Client: The target is a DbpA RNA binding domain-containing protein from unclassified Oleiphilus.

Target sequence: AKGDYPQADWVSIEVSGGKRDKVRPGDLLGALTAKGGLDGSDVGKIRIVPNASFVAVKADLARKALNMLNEGNIKGRKFRARKLK

Starting minibinder: MSPRERLRAAYNALRAVFEAAEASEDGGKVDKDALNAAINAFENATEAFSEEVRRITRAYLDYMKNATGVSPSDLIDILDTLYDTIQDIINR

Predicted starting complex, target first:
Amino acid sequence: AKGDYPQADWVSIEVSGGKRDKVRPGDLLGALTAKGGLDGSDVGKIRIVPNASFVAVKADLARKALNMLNEGNIKGRKFRARKLK
Amino acid sequence: MSPRERLRAAYNALRAVFEAAEASEDGGKVDKDALNAAINAFENATEAFSEEVRRITRAYLDYMKNATGVSPSDLIDILDTLYDTIQDIINR
């Protein structure tokens, strides 16, 4: 079980802000890695589309990532984050 | 050279690594030796600043070192965000 193969699977988190909201990949990274948050190595691919953003995080850190994104500010604004299946 | 000047030079050097990859015809492949050297210089340049600056720097640079499949354009955006954030902190 534990340690038999790669430990981390990745999950995608959708954020309700995108390019139209001037969200940049660094803004999402900054929110996720704020004090008490994730490490930079726990964050994967980031995709920004016009009205939403998607960020991969290690699966066992998904709850923490959601807390960081939902409780924090991105570009001084609040956006909603939800885990995708 | 002042700490701020060293930081700007390190930022410019790291940005140049990503810009060269973006301009390359081989699909945006980043020169790993140049990347590692530029990252080390950036980390060293932040040693003169607060623990907050150093912590934020490590988080962003860890991402850049470990990112796979991230375009040079996205890496430039991330670097620019880091630099802007550091500037906001040191200009308080």
């Amino acid at each position: 079980a534990k340690g038999d193969y790669p430990q981390a699977d990745w999950v995608s988190i959708e954020v309700s802000g995108g390019k139209r909201d001037k969200v940049r990949p660094g803004d999402l990274l900054g929110a996720l890695t704020a004090k008490g948050g994730l490490d930079g190595s726990d964050v994967g691919k980031i995709r920004i589309v016009p009205n939403a953003s998607f960020v991969a995080v290690k699966a066992d850190l998904a709850r923490k990532a959601l807390n960081m994104l939902n409780e924090g500010n991105i570009k001084g604004r609040k956006f909603r984050a939800r885990k995708l299946k | 050279m002042s700490p701020r000047e060293r930081l700007r030079a390190a930022y410019n050097a790291l940005r140049a690594v990503f810009e060269a990859a973006e301009a390359s015809e081989d699909g945006g492949k980043v020169d790993k030796d140049a990347l590692n050297a530029a990252i080390n210089a950036f980390e060293n340049a932040t040693e003169a600043f607060s623990e907050e600056v150093r912590r934020i720097t490590r988080a962003y640079l860890d991402y850049m070192k470990n990112a796979t499949g991230v375009s040079p354009s996205d890496l430039i955006d991330i670097l620019d965000t880091l630099y802007d954030t550091i500037q906001d902190i040191i200009n308080r």

Consultant: None of these binders has been made or tested, so all structures and outcomes are computed predictions.

Client: The first step is I78L. I78, in binder helix 4, rests against target P25. Is predicted binding stronger or weaker?

Consultant: Much weaker, and the binder has no reliable placement. Leucine is similarly hydrophobic but branches farther from the backbone, so shape probably matters here.

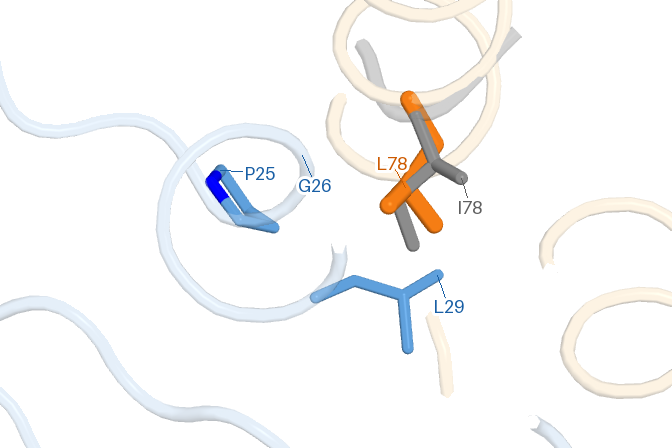
I78L near target P25, G26 and L29, with the old side chain gray, the new one orange and target residues blue. In every panel, a dashed line is a polar contact in that particular model; a bond that most other predictions lack is treated as absent in the text.

Client: R55, in binder helix 3, hydrogen-bonds to the target's T33 backbone and lies against K35. Is R55V predicted to bind more tightly than the baseline?

Consultant: No, more weakly, with an uncertain pose. Valine is short and has no side-chain donor to replace that bond.

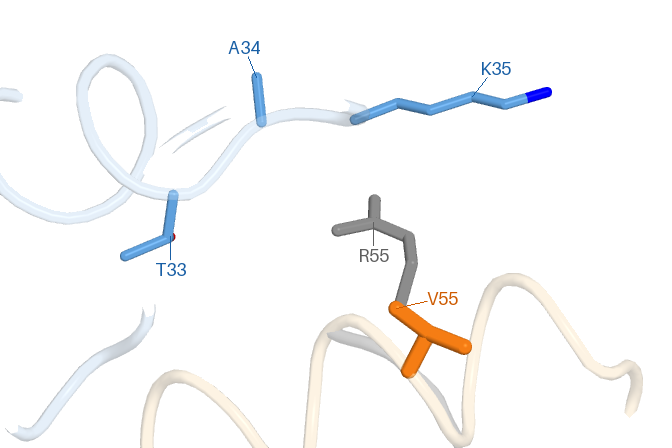
R55V near target T33, A34 and K35.

Client: Y63, also in helix 3, contacts target L29, G40, V43 and G44, and hydrogen-bonds to the G44 backbone. Is Y63G expected to be at least as good as the baseline?

Consultant: No, it falls far short, and no dependable pose emerges. Glycine removes both ring and hydroxyl, and may also loosen the helix.

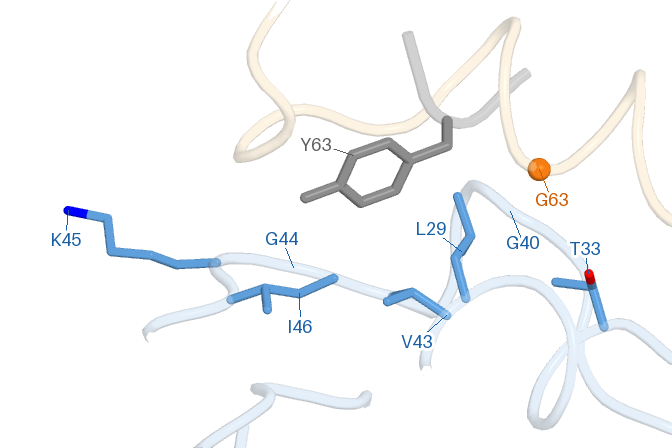
Y63G near target L29, G40, V43 and G44.

Client: Back at R55, which reaches target T33 and K35, does R55A raise, lower or preserve predicted binding?

Consultant: It lowers it, leaving the placement uncertain. Alanine suits helices better than valine does, so their shared shortcoming is probably the loss of arginine's reach and hydrogen bond.

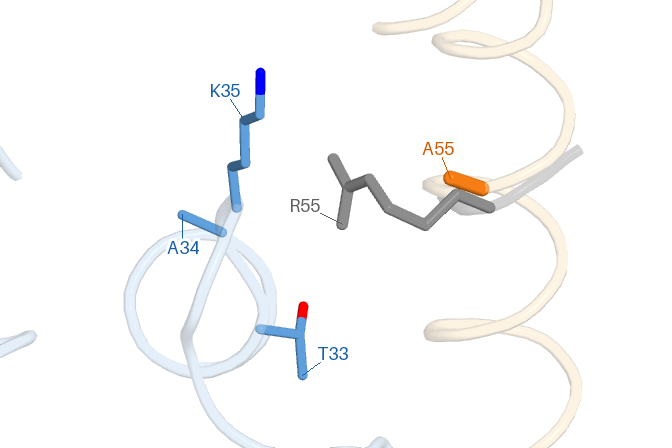
R55A near target T33, A34 and K35.

Client: Y63Q replaces the tyrosine lying across target L29, G40, V43 and G44. Is modelled binding stronger or weaker?

Consultant: Much weaker, again without a trustworthy pose. Glutamine can hydrogen-bond, but presumably cannot cover this patch as a broad aromatic ring does.

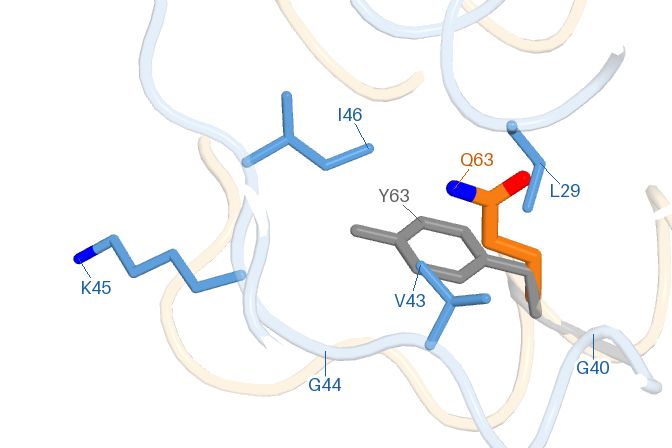
Y63Q laid onto the earlier design's pose, near target L29, G40, V43 and G44.

Client: D62, in helix 3, touches target G40. Is D62S predicted to bind more tightly?

Consultant: Yes, far more tightly, and it becomes the baseline. S62 still touches G40 and adds hydrogen bonds to target D39 and the S41 backbone. A small hydroxyl likely suits this spot, where aspartate may have been repelled by D39's negative charge.

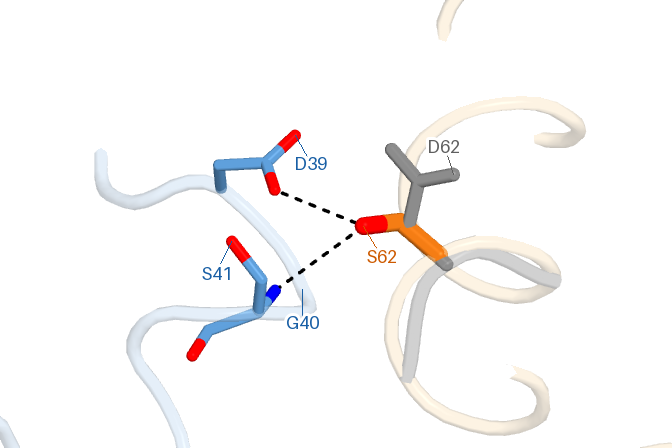
D62S near target D39, G40 and S41.

Client: Y60, in helix 3, hydrogen-bonds to the target's G26 backbone and sits against L29 and G30. Does Y60L at least match the baseline in the predictions?

Consultant: No, it falls well short. L60 only grazes L29, and although binder L82 now meets L29, R55 loses its bond to T33. Leucine may be too short and nonpolar for this position.

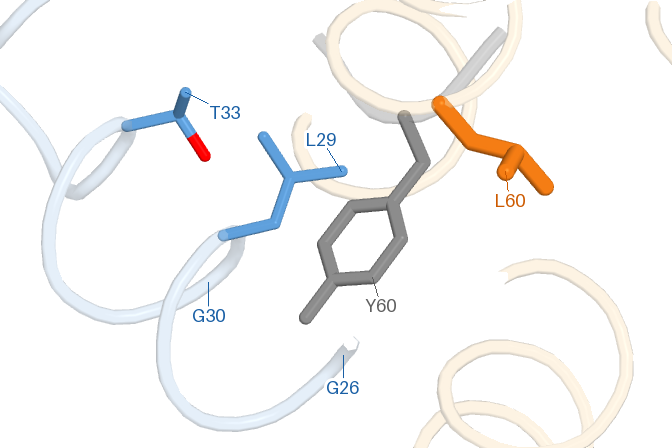
Y60L near target G26, L29, G30 and T33.

Client: Y60R replaces that same tyrosine beside target G26, L29 and G30. What happens to predicted binding?

Consultant: It rises, and the edit is carried forward. R60 retains only the L29 contact, but there are gains elsewhere. Binder A59 forms a backbone-to-backbone hydrogen bond with target G40, binder D74 meets P25, and binder D77 bonds to the G26 backbone. The long, flexible arginine may let both helices settle more closely.

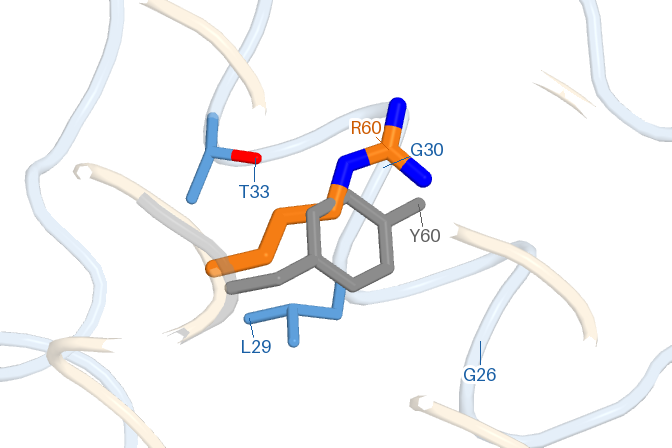
Y60R near target G26, L29, G30 and T33.

Client: T68 is in a binder loop, with no lasting target contact. Is T68R predicted to be stronger or weaker?

Consultant: Neither; it is about equal, and the baseline stays. Arginine finds no steady partner on the target either, which probably explains the indifference.

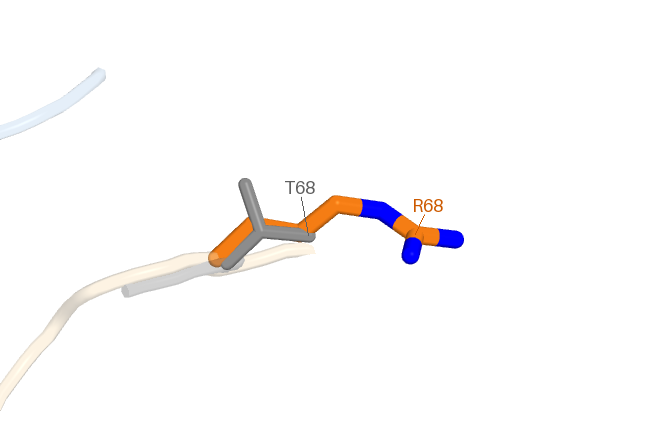
T68R, with no target residue close enough to be drawn.

Client: Next is R58Q+S62D+D77T+T81I. In helix 3, R58 brushes target D39, and S62 bonds to D39 and S41. In helix 4, D77 makes a salt bridge with target R24 and bonds to G26, which T81 also touches. Is tighter binding predicted?

Consultant: No, it is far weaker, with no reliable pose. Reversing D62S is a likely contributor, given its earlier effect, but the other edits' shares cannot be separated.

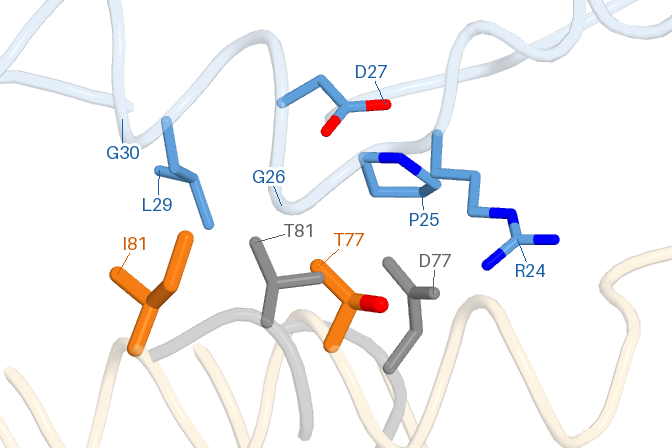
D77T and T81I near target R24, P25, G26 and D27.

Client: Binder R60 leans on target L29. Is R60V expected to hold the baseline's level?

Consultant: No, it drops far below. Valine still touches L29, but binder S62 loses its bond to S41, D74 leaves P25, and D77 no longer nestles against R24. Touching L29 seems insufficient, and a short, branched residue may shift the surrounding interface.

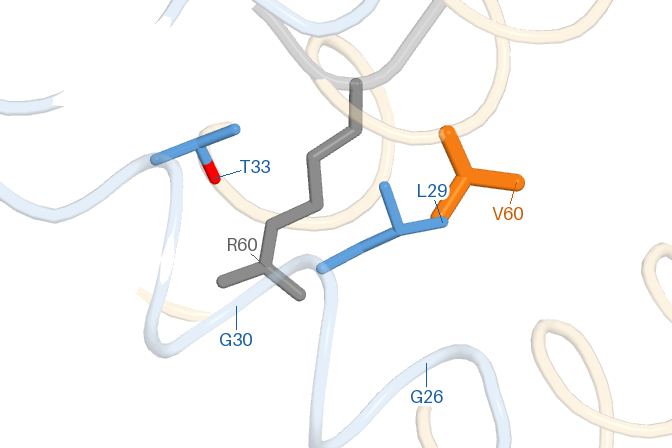
R60V near target G26, L29, G30 and T33.

Client: Binder D77 pairs with target R24 and bonds to the G26 backbone. Does D77Q raise, lower or preserve computed binding?

Consultant: It preserves it, and the baseline keeps D77. Glutamine gives up the salt bridge but lies against R24 and P25 and retains the G26 bond. That suggests the negative charge is dispensable when these contacts remain.

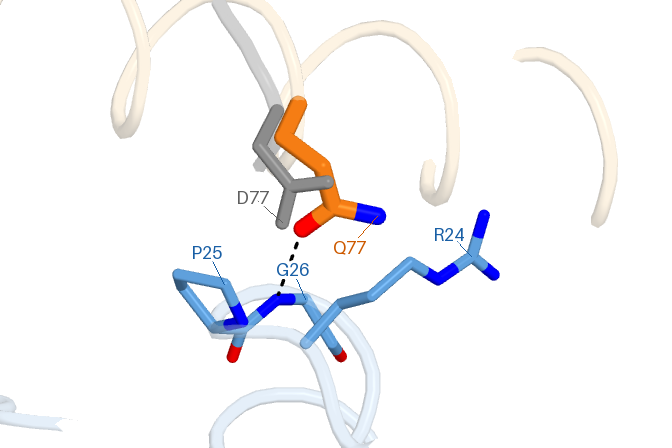
D77Q near target R24, P25 and G26.

Client: Consider R55F+R60F+Y63R+I78V. Binder R55 contacts target T33 and K35, R60 touches L29, Y63 spans L29 to the G44 area, and I78 now meets P25, G26 and L29. Is the prediction stronger or weaker?

Consultant: Much weaker, with no settled placement. The hydrogen-bonding arginine at 55 and the ring at 63 both go, and I78 shrinks. Any of these could hurt, but no edit is isolated.

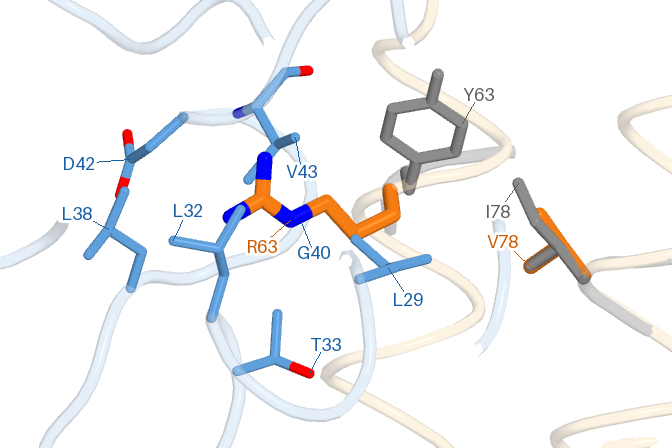
Y63R and I78V laid onto the earlier design's pose, near target L29, T33, G40 and V43.

Client: Then R55Y+A59G+D77T+I78L. Binder R55 and A59 both contact target T33, and A59 also bonds to G40. D77 engages R24 and G26, while I78 covers P25, G26 and L29. Is this modelled to bind more tightly?

Consultant: No, far more weakly, and its pose is uncertain. I78L already fared badly alone, and glycine could destabilize helix 3, though the cause cannot be assigned.

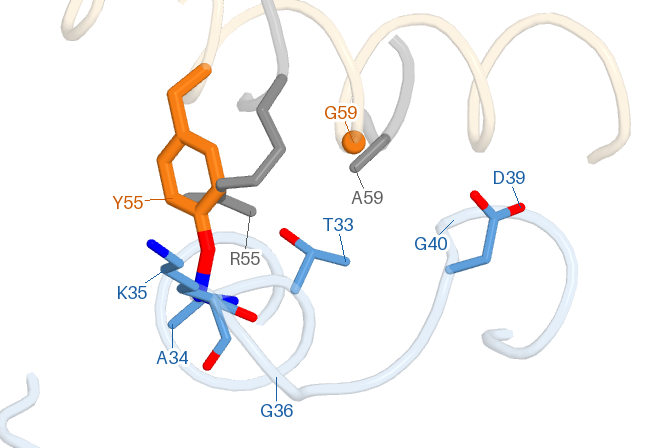
R55Y and A59G near target T33, K35, D39 and G40.

Client: In R60Y+Y63I+N66Q+T81S, the outgoing R60 touches target L29, Y63 covers L29, G40, V43 and G44, N66 touches S41, and T81 meets G26. Is it predicted to clear the baseline's bar?

Consultant: No, it misses by a wide margin and lacks a dependable pose. It undoes Y60R and removes the Y63 ring. Both are plausible causes, and the effects of N66Q and T81S remain unknown.

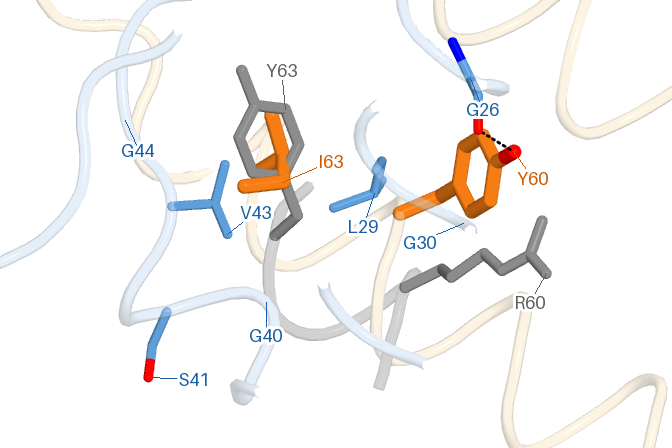
Y63I and R60Y near target G26, L29, G40, V43 and G44.

Client: What about A9D+N44A+R58Y+M64F? Binder A9 in helix 1, N44 in helix 2 and M64 in helix 3 have no steady target contact, and R58 only skims D39. Does predicted binding rise, fall or hold?

Consultant: It rises, making this the baseline. Y58 also just skims D39, and the other new residues make no lasting contact. Binder S62 gains a bond to the G40 backbone, while A59 loses touch with T33. The contacts don't clearly explain the gain, and no single edit can be credited.

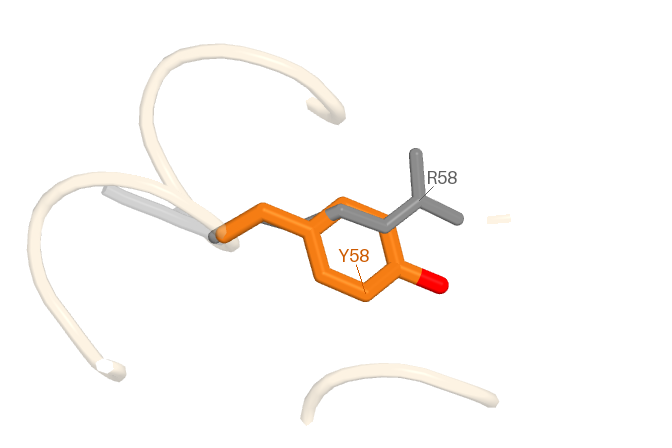
R58Y, with no target residue close enough to be drawn.

Client: R60Q replaces the arginine resting on target L29. Is expected binding stronger or weaker?

Consultant: Weaker, even though Q60 touches L29 and T33, hydrogen-bonds to T33, and binder N66 picks up contact with S41. Added contacts are no guarantee. Arginine's length or positive charge may matter, since glutamine, valine, leucine and tyrosine all fare worse here.

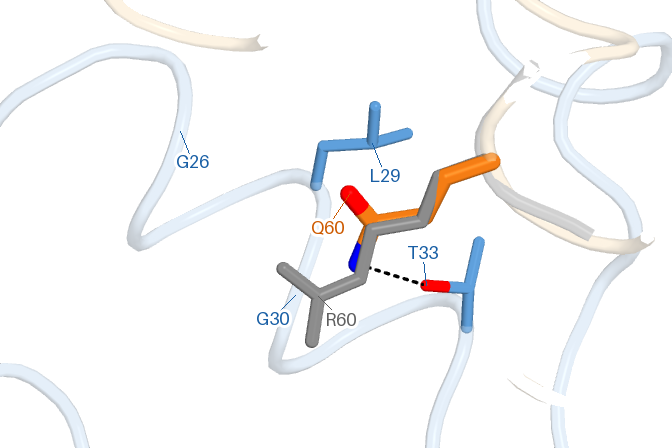
R60Q near target G26, L29, G30 and T33.

Client: Binder T81 sits against target G26. Is T81Y predicted to bind more tightly?

Consultant: No, far more weakly. Tyrosine touches G26 and D27, but binder D77 loses contact with P25. The bulky ring may push helix 4 away from the target.

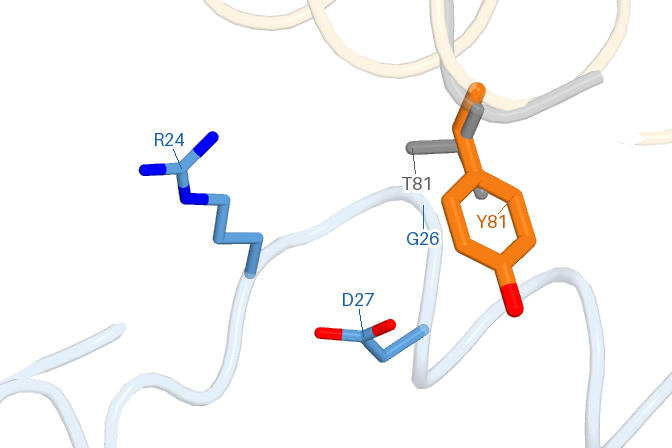
T81Y near target R24, G26 and D27.

Client: Which design is best overall?

Consultant: The one carrying A9D+N44A+R58Y+Y60R+D62S+M64F. It is predicted to bind far better than the start, with a confidently modelled interface.

Final sequence: MSPRERLRDAYNALRAVFEAAEASEDGGKVDKDALNAAINAFEAATEAFSEEVRRITYARLSYFKNATGVSPSDLIDILDTLYDTIQDIINR

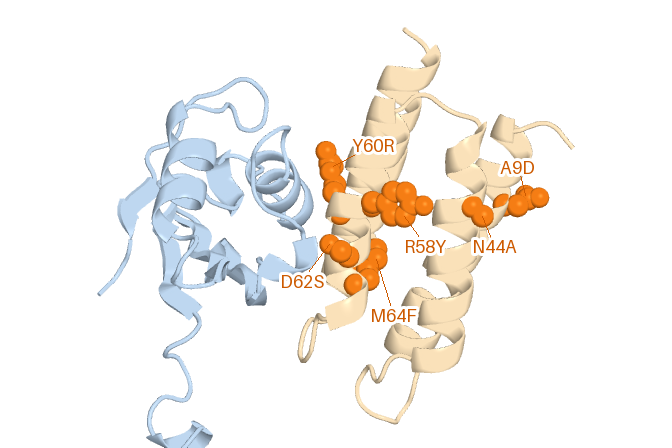
The final complex, with the target pale blue, the binder pale orange and side chains that differ from the start as orange spheres.

Client: So what does this target want from a binder?

Consultant: The predictions favor close packing and hydrogen bonds to the target's backbone, supplied by binder helices 3 and 4. On helix 3, they favor Y63's ring and hydroxyl against target L29, G40, V43 and G44, and a small serine at 62 bonding to D39, G40 and S41. They also favor long arginines at 55, reaching T33 and K35, and at 60, over L29. A59 contributes a backbone bond to G40.

On helix 4, they favor isoleucine at 78 against target P25, G26 and L29, and a compact threonine at 81 beside G26. Position 77 accepts aspartate or glutamine, both touching R24 and bonding to G26.

They disfavor short side chains at 55, short hydrophobic ones at 60, aspartate at 62, losing the ring at 63, a bulky ring at 81, and even the conservative swap to leucine at 78.